Mutations in a minibinder against a YCII-related domain

The target was a YCII-related domain-containing protein from Trebonia.

Target sequence: MSKFMILYRAPVSSRDQLANATPEQLEAGAAAWQAWGTKVGYALADLGAPLAHTTHVGAGAAGADGVCGFSVIEAGSADEVDTILDGHPHLQMPGASIEVLEFIPMGDL

Starting binder sequence: SKMTEKELRELLEKIRKAFDAKMTKITRRVIRKVKAVERHHHHHHHHHHDDDDVEDEIRKILIGFIEVQRRILQAYPDEERRVVREYERNQ

All structures and outcomes described here are predictions from a structural model, and none was verified by measurement.

The first candidate carried R16E, R70Y and Q74L, which were predicted to weaken binding greatly. In the starting design, Arg16 had only grazed target Thr38, while Arg70 and Gln74 on the second helix had hydrogen-bonded to the backbone of a target loop at Ala45, Leu47 and Gly48. Leucine has no side-chain group for such bonds, but the candidate had no reliable bound arrangement, so the cause remained uncertain.

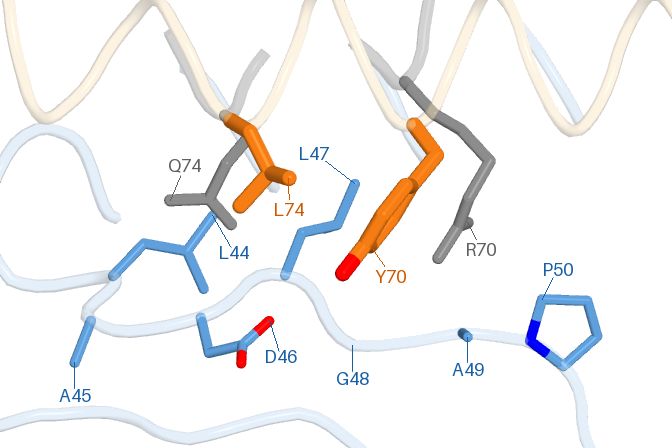
R70Y and Q74L beside target Ala45, Leu47 and Gly48, with old side chains gray, new ones orange and target residues blue. Here and below, any dashes link polar atoms that lie close in one sampled model; a bond that most other predictions lack is treated as absent in the text.

With R16K and P77A, the binder was expected to bind more strongly. Lys16 still brushed target Thr38, and Ala77 lay against target Leu44 as proline had. Farther along, binder Glu80 gained contact with target Tyr42, and binder Arg85 formed a salt bridge with target Glu74. Removing a proline may have regularized the second helix, although neither mutation was tested alone. This became the working design.

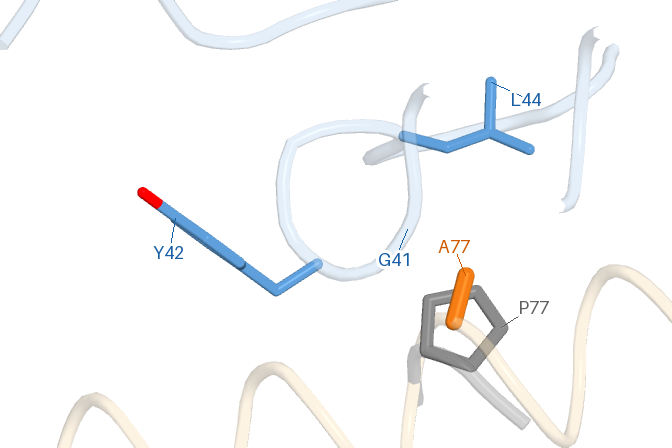
P77A beside target Gly41, Tyr42 and Leu44.

If R59K and Q69M were adopted, the model suggested, the working design would merely be matched. Binder Lys59 kept arginine's hydrogen bonds to the backbone of target Ala19 and Ala21 and added one to Leu18. Binder Met69 exchanged glutamine's hydrogen bonds to target Ala30 and Gln34 for nonpolar contact with both. Gains and losses may have balanced, and the pair was not kept.

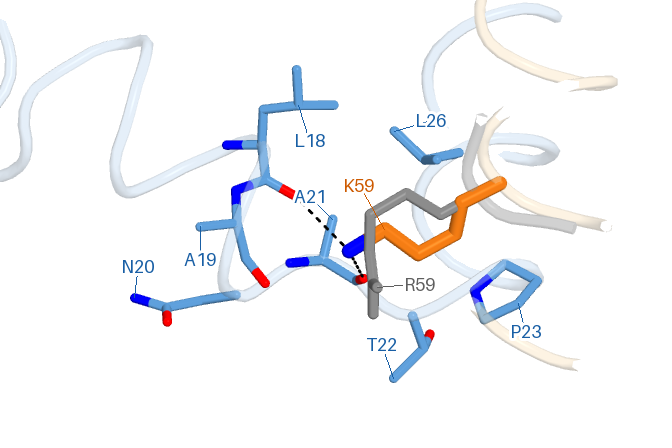
R59K beside target Leu18, Ala19 and Ala21.

After Q69Y, L73F and A77V, predicted binding was reduced. Binder Tyr69 lost both of glutamine's hydrogen bonds, Phe73 traded target Gln34 for Leu44, and Val77 shifted from target Leu44 to Tyr42. The binder's first helix also lost contacts through Phe19 and Met23. Three larger side chains on one helical face may have crowded the fit.

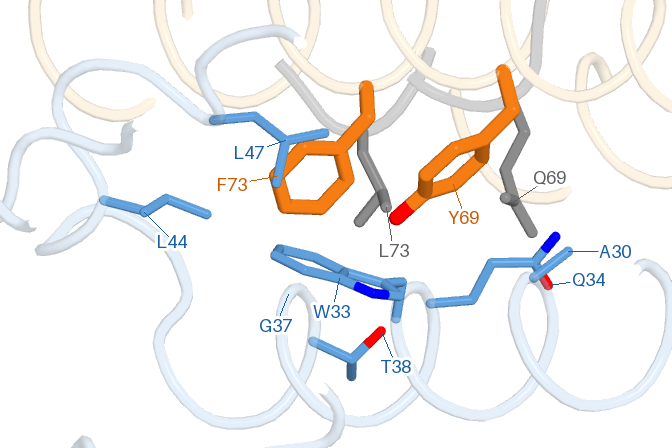
L73F and Q69Y beside target Ala30, Gln34, Gly37 and Leu44.

Combining R59K, Q69M and Y76M appeared to leave modelled affinity higher. Binder Lys59 again bonded to three target backbone positions, and Met69 rested on target Gln34. Since those two mutations had been neutral together, Y76M made the difference in this setting. Yet Met76 only skimmed target Gly37 and Thr38, whereas tyrosine had pressed against Thr38. Losing the ring perhaps let the binder settle differently, as its Leu12, Ile63 and Arg81 now reached target Tyr42, Leu18 and Ala45, respectively. All three mutations entered the working design.

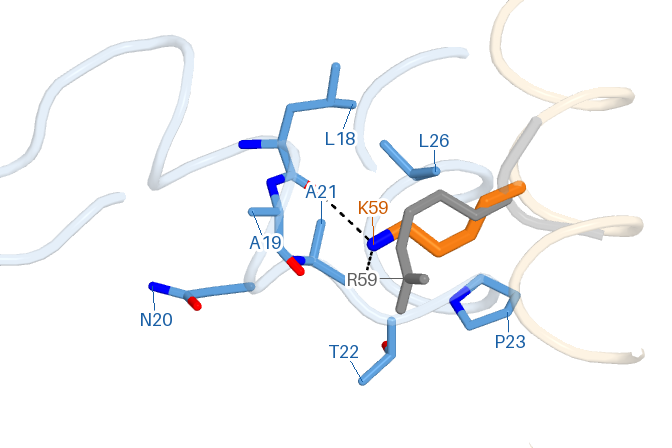
R59K beside target Leu18, Ala19, Ala21 and Pro23.

H47G and E57A were predicted to leave binding essentially as it was. Neither position, one in a binder loop and the other on the second helix, touched the target consistently before or after. The working design was retained.

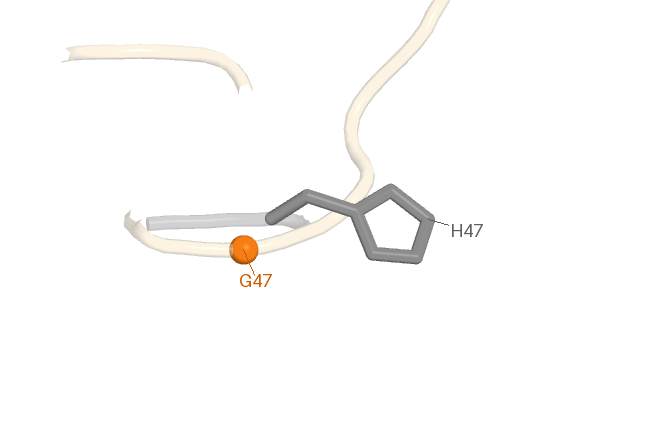
H47G, with no target residue near enough to be drawn.

A candidate bearing R70T, Q74R and M76L was computed to bind more weakly than the working design. The short Thr70 hardly reached target Leu47 and lost the hydrogen bond to Gly48. Binder Arg74 took over that bond and formed a salt bridge with target Asp46, but gave up glutamine's bonds to the Ala45 and Leu47 backbone. Binder Leu76 settled on target Thr38. The new contacts apparently did not repay the lost ones.

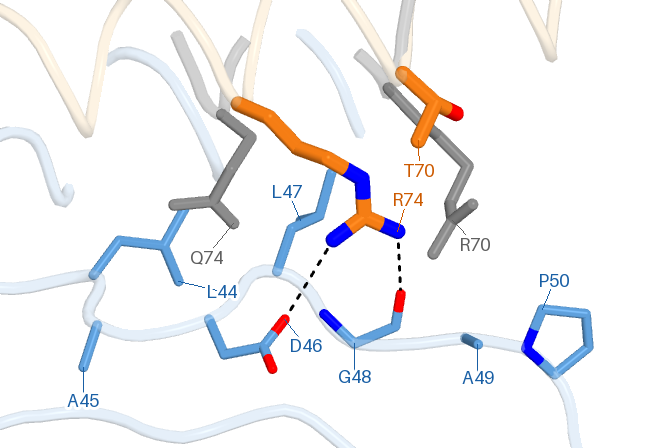
Q74R and R70T beside target Ala45, Asp46, Leu47 and Gly48.

Were F19M, I66L and M76L introduced, the working design would be expected to remain the better binder. On the first helix, Met19 touched target Thr38 instead of Gln34. Binder Leu66 kept target Ala30 but lost Leu26, and Leu76 had no lasting contact. Binder Ile63 and Arg81 each lost an interaction too. Although all three mutations preserved hydrophobic character, the altered shapes seemed to fit less well.

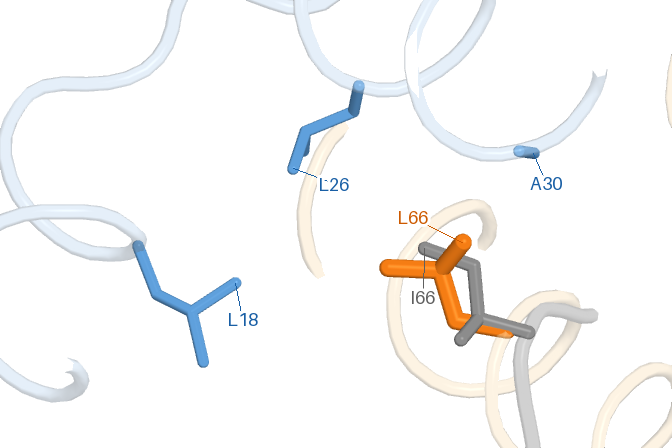
I66L beside target Leu18, Leu26 and Ala30.

Binding after I63Y, R70K and E80D was lower in the prediction. Binder Tyr63 added a hydrogen bond to the target Leu18 backbone and contact with Leu26, but nearby Lys59 lost its own bond to Leu18, and Ile66 left target Ala30. Binder Lys70 preserved arginine's contacts. The shorter Asp80 lost target Gly41 and the bond to the Tyr42 backbone. Crowding at 63 or insufficient reach at 80 could have outweighed new backbone bonds from binder Gln74 and Arg81 to target Leu44.

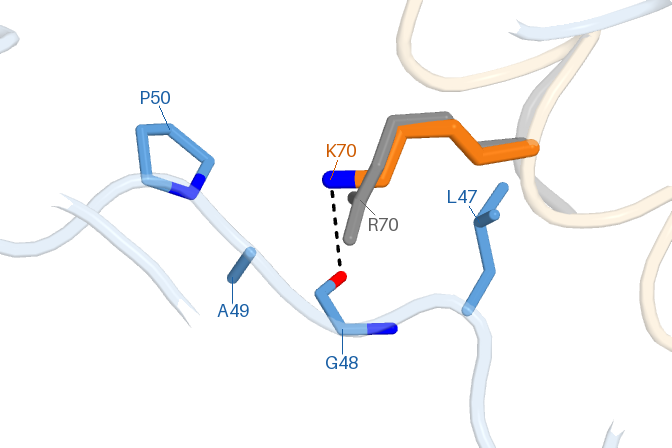
R70K beside target Leu47 and Gly48.

V84M and R85N seemed to leave predicted affinity about where it was. Near the binder's C-terminus, Met84 lay on target Tyr42 as valine had. Asn85 lost the salt bridge to target Glu74, while binder Arg81 gained a bond to the target Leu44 backbone. The bridge from position 85 thus appeared dispensable here. Neither mutation was carried forward.

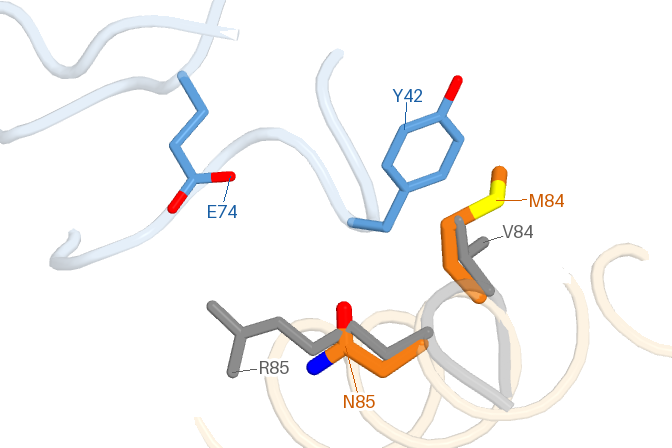
V84M and R85N beside target Tyr42 and Glu74.

E80W and R81V in the binder weakened computed binding sharply. Trp80 still touched target Tyr42 but no longer bonded to its backbone. Val81 scarcely reached Tyr42, forfeiting arginine's backbone bond there, its contact with target Ala45 and its salt bridge with target Glu74. Binder Leu12, Ile63 and Val84 also lost contacts. Hydrophobic side chains were apparently poor substitutes for this polar network.

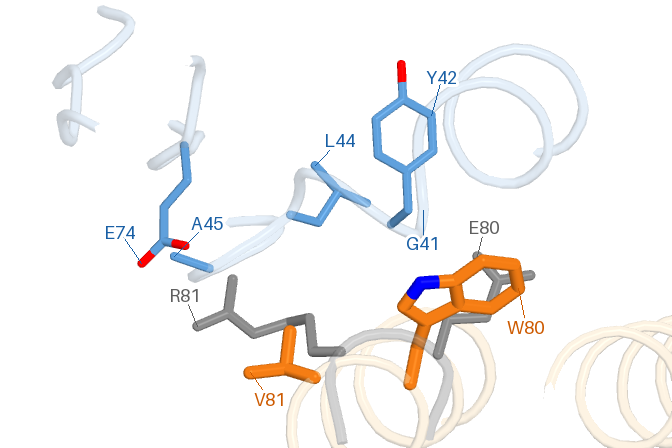
R81V and E80W beside target Tyr42, Ala45 and Glu74.

The candidate with S1G, D53A and E55R was expected to bind about as strongly as the working design and did not replace it. Binder positions 1 and 53 had no persistent contacts in either form. Arg55 rested on target Pro23 as glutamate had, suggesting that this contact depended little on charge.

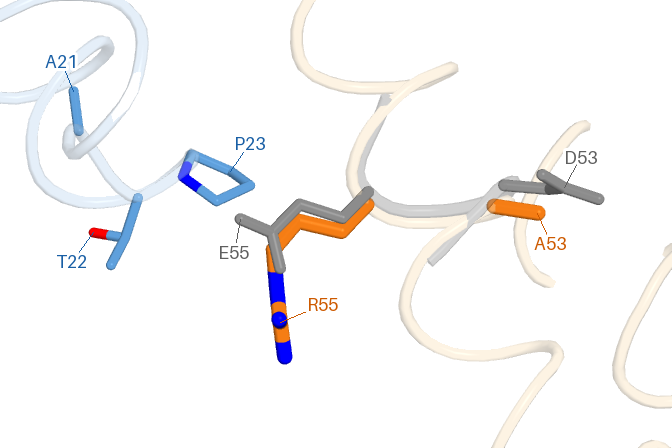
E55R and D53A near target Ala21, Thr22 and Pro23.

If S1G, R70W and E80Q went ahead, the working design would be roughly equalled in the model. Gly1 stayed clear of the target. Binder Trp70 kept contact with target Leu47 and the hydrogen bond to Gly48, plausibly through its ring NH, and also lay against target Trp33 and Gly48. Binder Gln80 lost target Gly41 but preserved the Tyr42 backbone bond. Both replacements retained reach and hydrogen bonding, which may explain the tolerance. The working design stood.

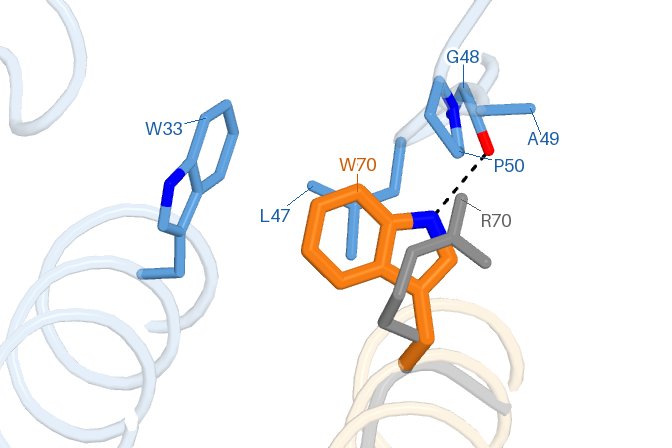
R70W beside target Trp33, Leu47 and Gly48.

After K16E, F65L and L73A, predicted binding fell steeply. Binder Glu16 lost contact with target Thr38, while Leu65 still met target Ala30. Binder Ala73 gave up target Gly37 and Leu47 and only brushed Leu44, probably leaving a cavity in the middle of the interface. Binder Ile31 gained a contact and Ile63 lost one. The cost could not be assigned to a single mutation.

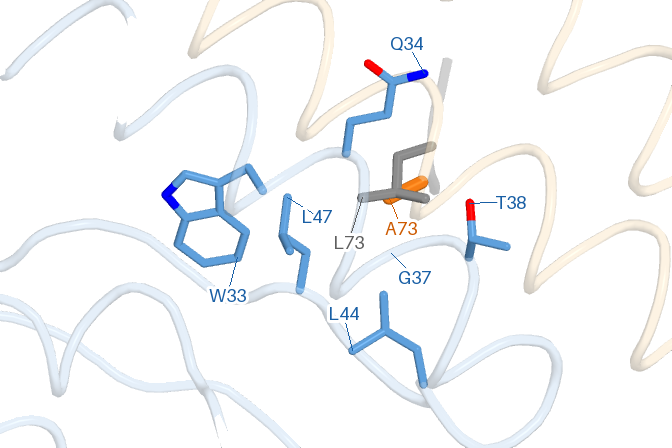
L73A beside target Gly37, Leu44 and Leu47.

K59R with E80Q appeared to leave modelled affinity much the same. The restored Arg59 bonded to the backbone of target Ala19 and Ala21 but not Leu18, which binder Ile63 also ceased to touch. Binder Gln80 again held the target Tyr42 backbone. Either basic residue seemed adequate at 59, and a negative charge seemed unnecessary at 80. The pair was set aside.

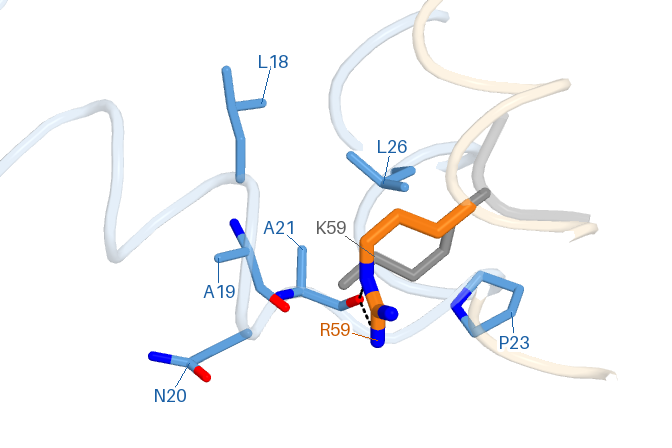
K59R beside target Leu18, Ala19 and Ala21.

A77E and R81F were predicted to weaken binding severely. Binder Glu77 kept target Leu44 and added Gly41, placing a charge against a largely nonpolar patch. Phe81 made no stable contact, so all of arginine's interactions vanished, and binder Glu80 and Leu12 lost their bond and contact, respectively, with target Tyr42. This second large decline on replacing Arg81 pointed to its importance, though another mutation accompanied it each time.

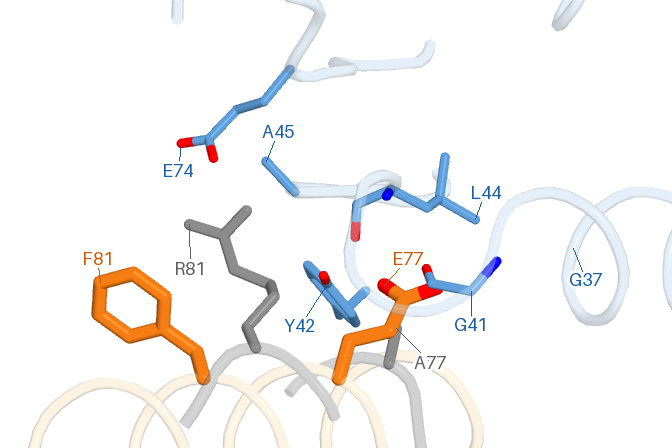
A77E and R81F beside target Gly41, Tyr42, Leu44 and Glu74.

With I58V, I66T and L73P, the binder was computed to bind far more weakly. Val58 still met target Pro23, but the smaller, polar Thr66 lost target Ala30 and only grazed Leu26. Binder Pro73 kept target Gly37, lost Leu47 and may have distorted the second helix. Binder Glu55 and Lys59 both lost contact with target Pro23, consistent with a wider disturbance.

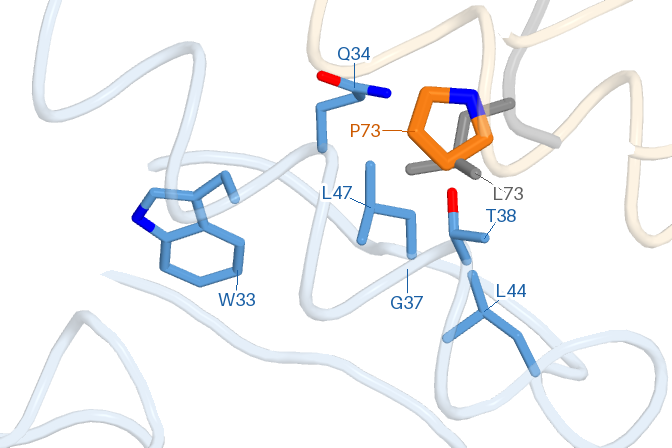
L73P beside target Gln34, Gly37 and Leu47.

The best design overall was therefore the fifth candidate, which carried R16K, R59K, Q69M, Y76M and P77A. It was predicted to bind more strongly than the starting design, with a confidently modelled interface.

Final binder sequence: SKMTEKELRELLEKIKKAFDAKMTKITRRVIRKVKAVERHHHHHHHHHHDDDDVEDEIKKILIGFIEVMRRILQAMADEERRVVREYERNQ

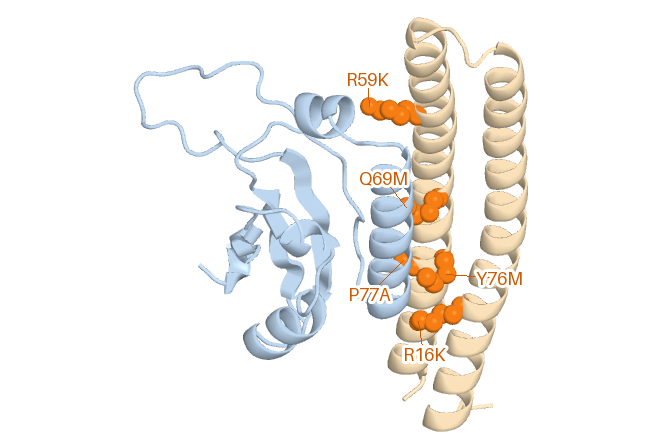
The final complex, with the target pale blue, the binder pale orange and side chains differing from the start as orange spheres.

For this target, the predictions favored a long second helix with a hydrophobic middle and polar anchors on either side. Binder Ile58, Leu62, Phe65 and Ile66 covered the target helix from Pro23 to Ala30, and Leu73 lay on target Gly37 and Leu47. The best design had flexible methionine rather than tyrosine at 76 and small alanine at 77. Its first helix added contacts with target Gln34, Thr38 and Tyr42.

The favored anchors were side chains long enough to hydrogen-bond to the target backbone: lysine or arginine at 59 for Ala19 and Ala21, arginine or tryptophan at 70 for Gly48, glutamine at 74 for Ala45 and Leu47, and glutamate or glutamine at 80 for Tyr42. Binder Arg81 both held that Tyr42 backbone and paired with target Glu74. Binder positions 1, 47, 53, 55, 57, 84 and 85 tolerated the changes tried. Although the evidence came from combined mutations, the predictions argued against hydrophobic residues at 81, shortened anchors at 70 and 80, glutamate at 16, larger residues at 77, and replacing Ile66 or Leu73.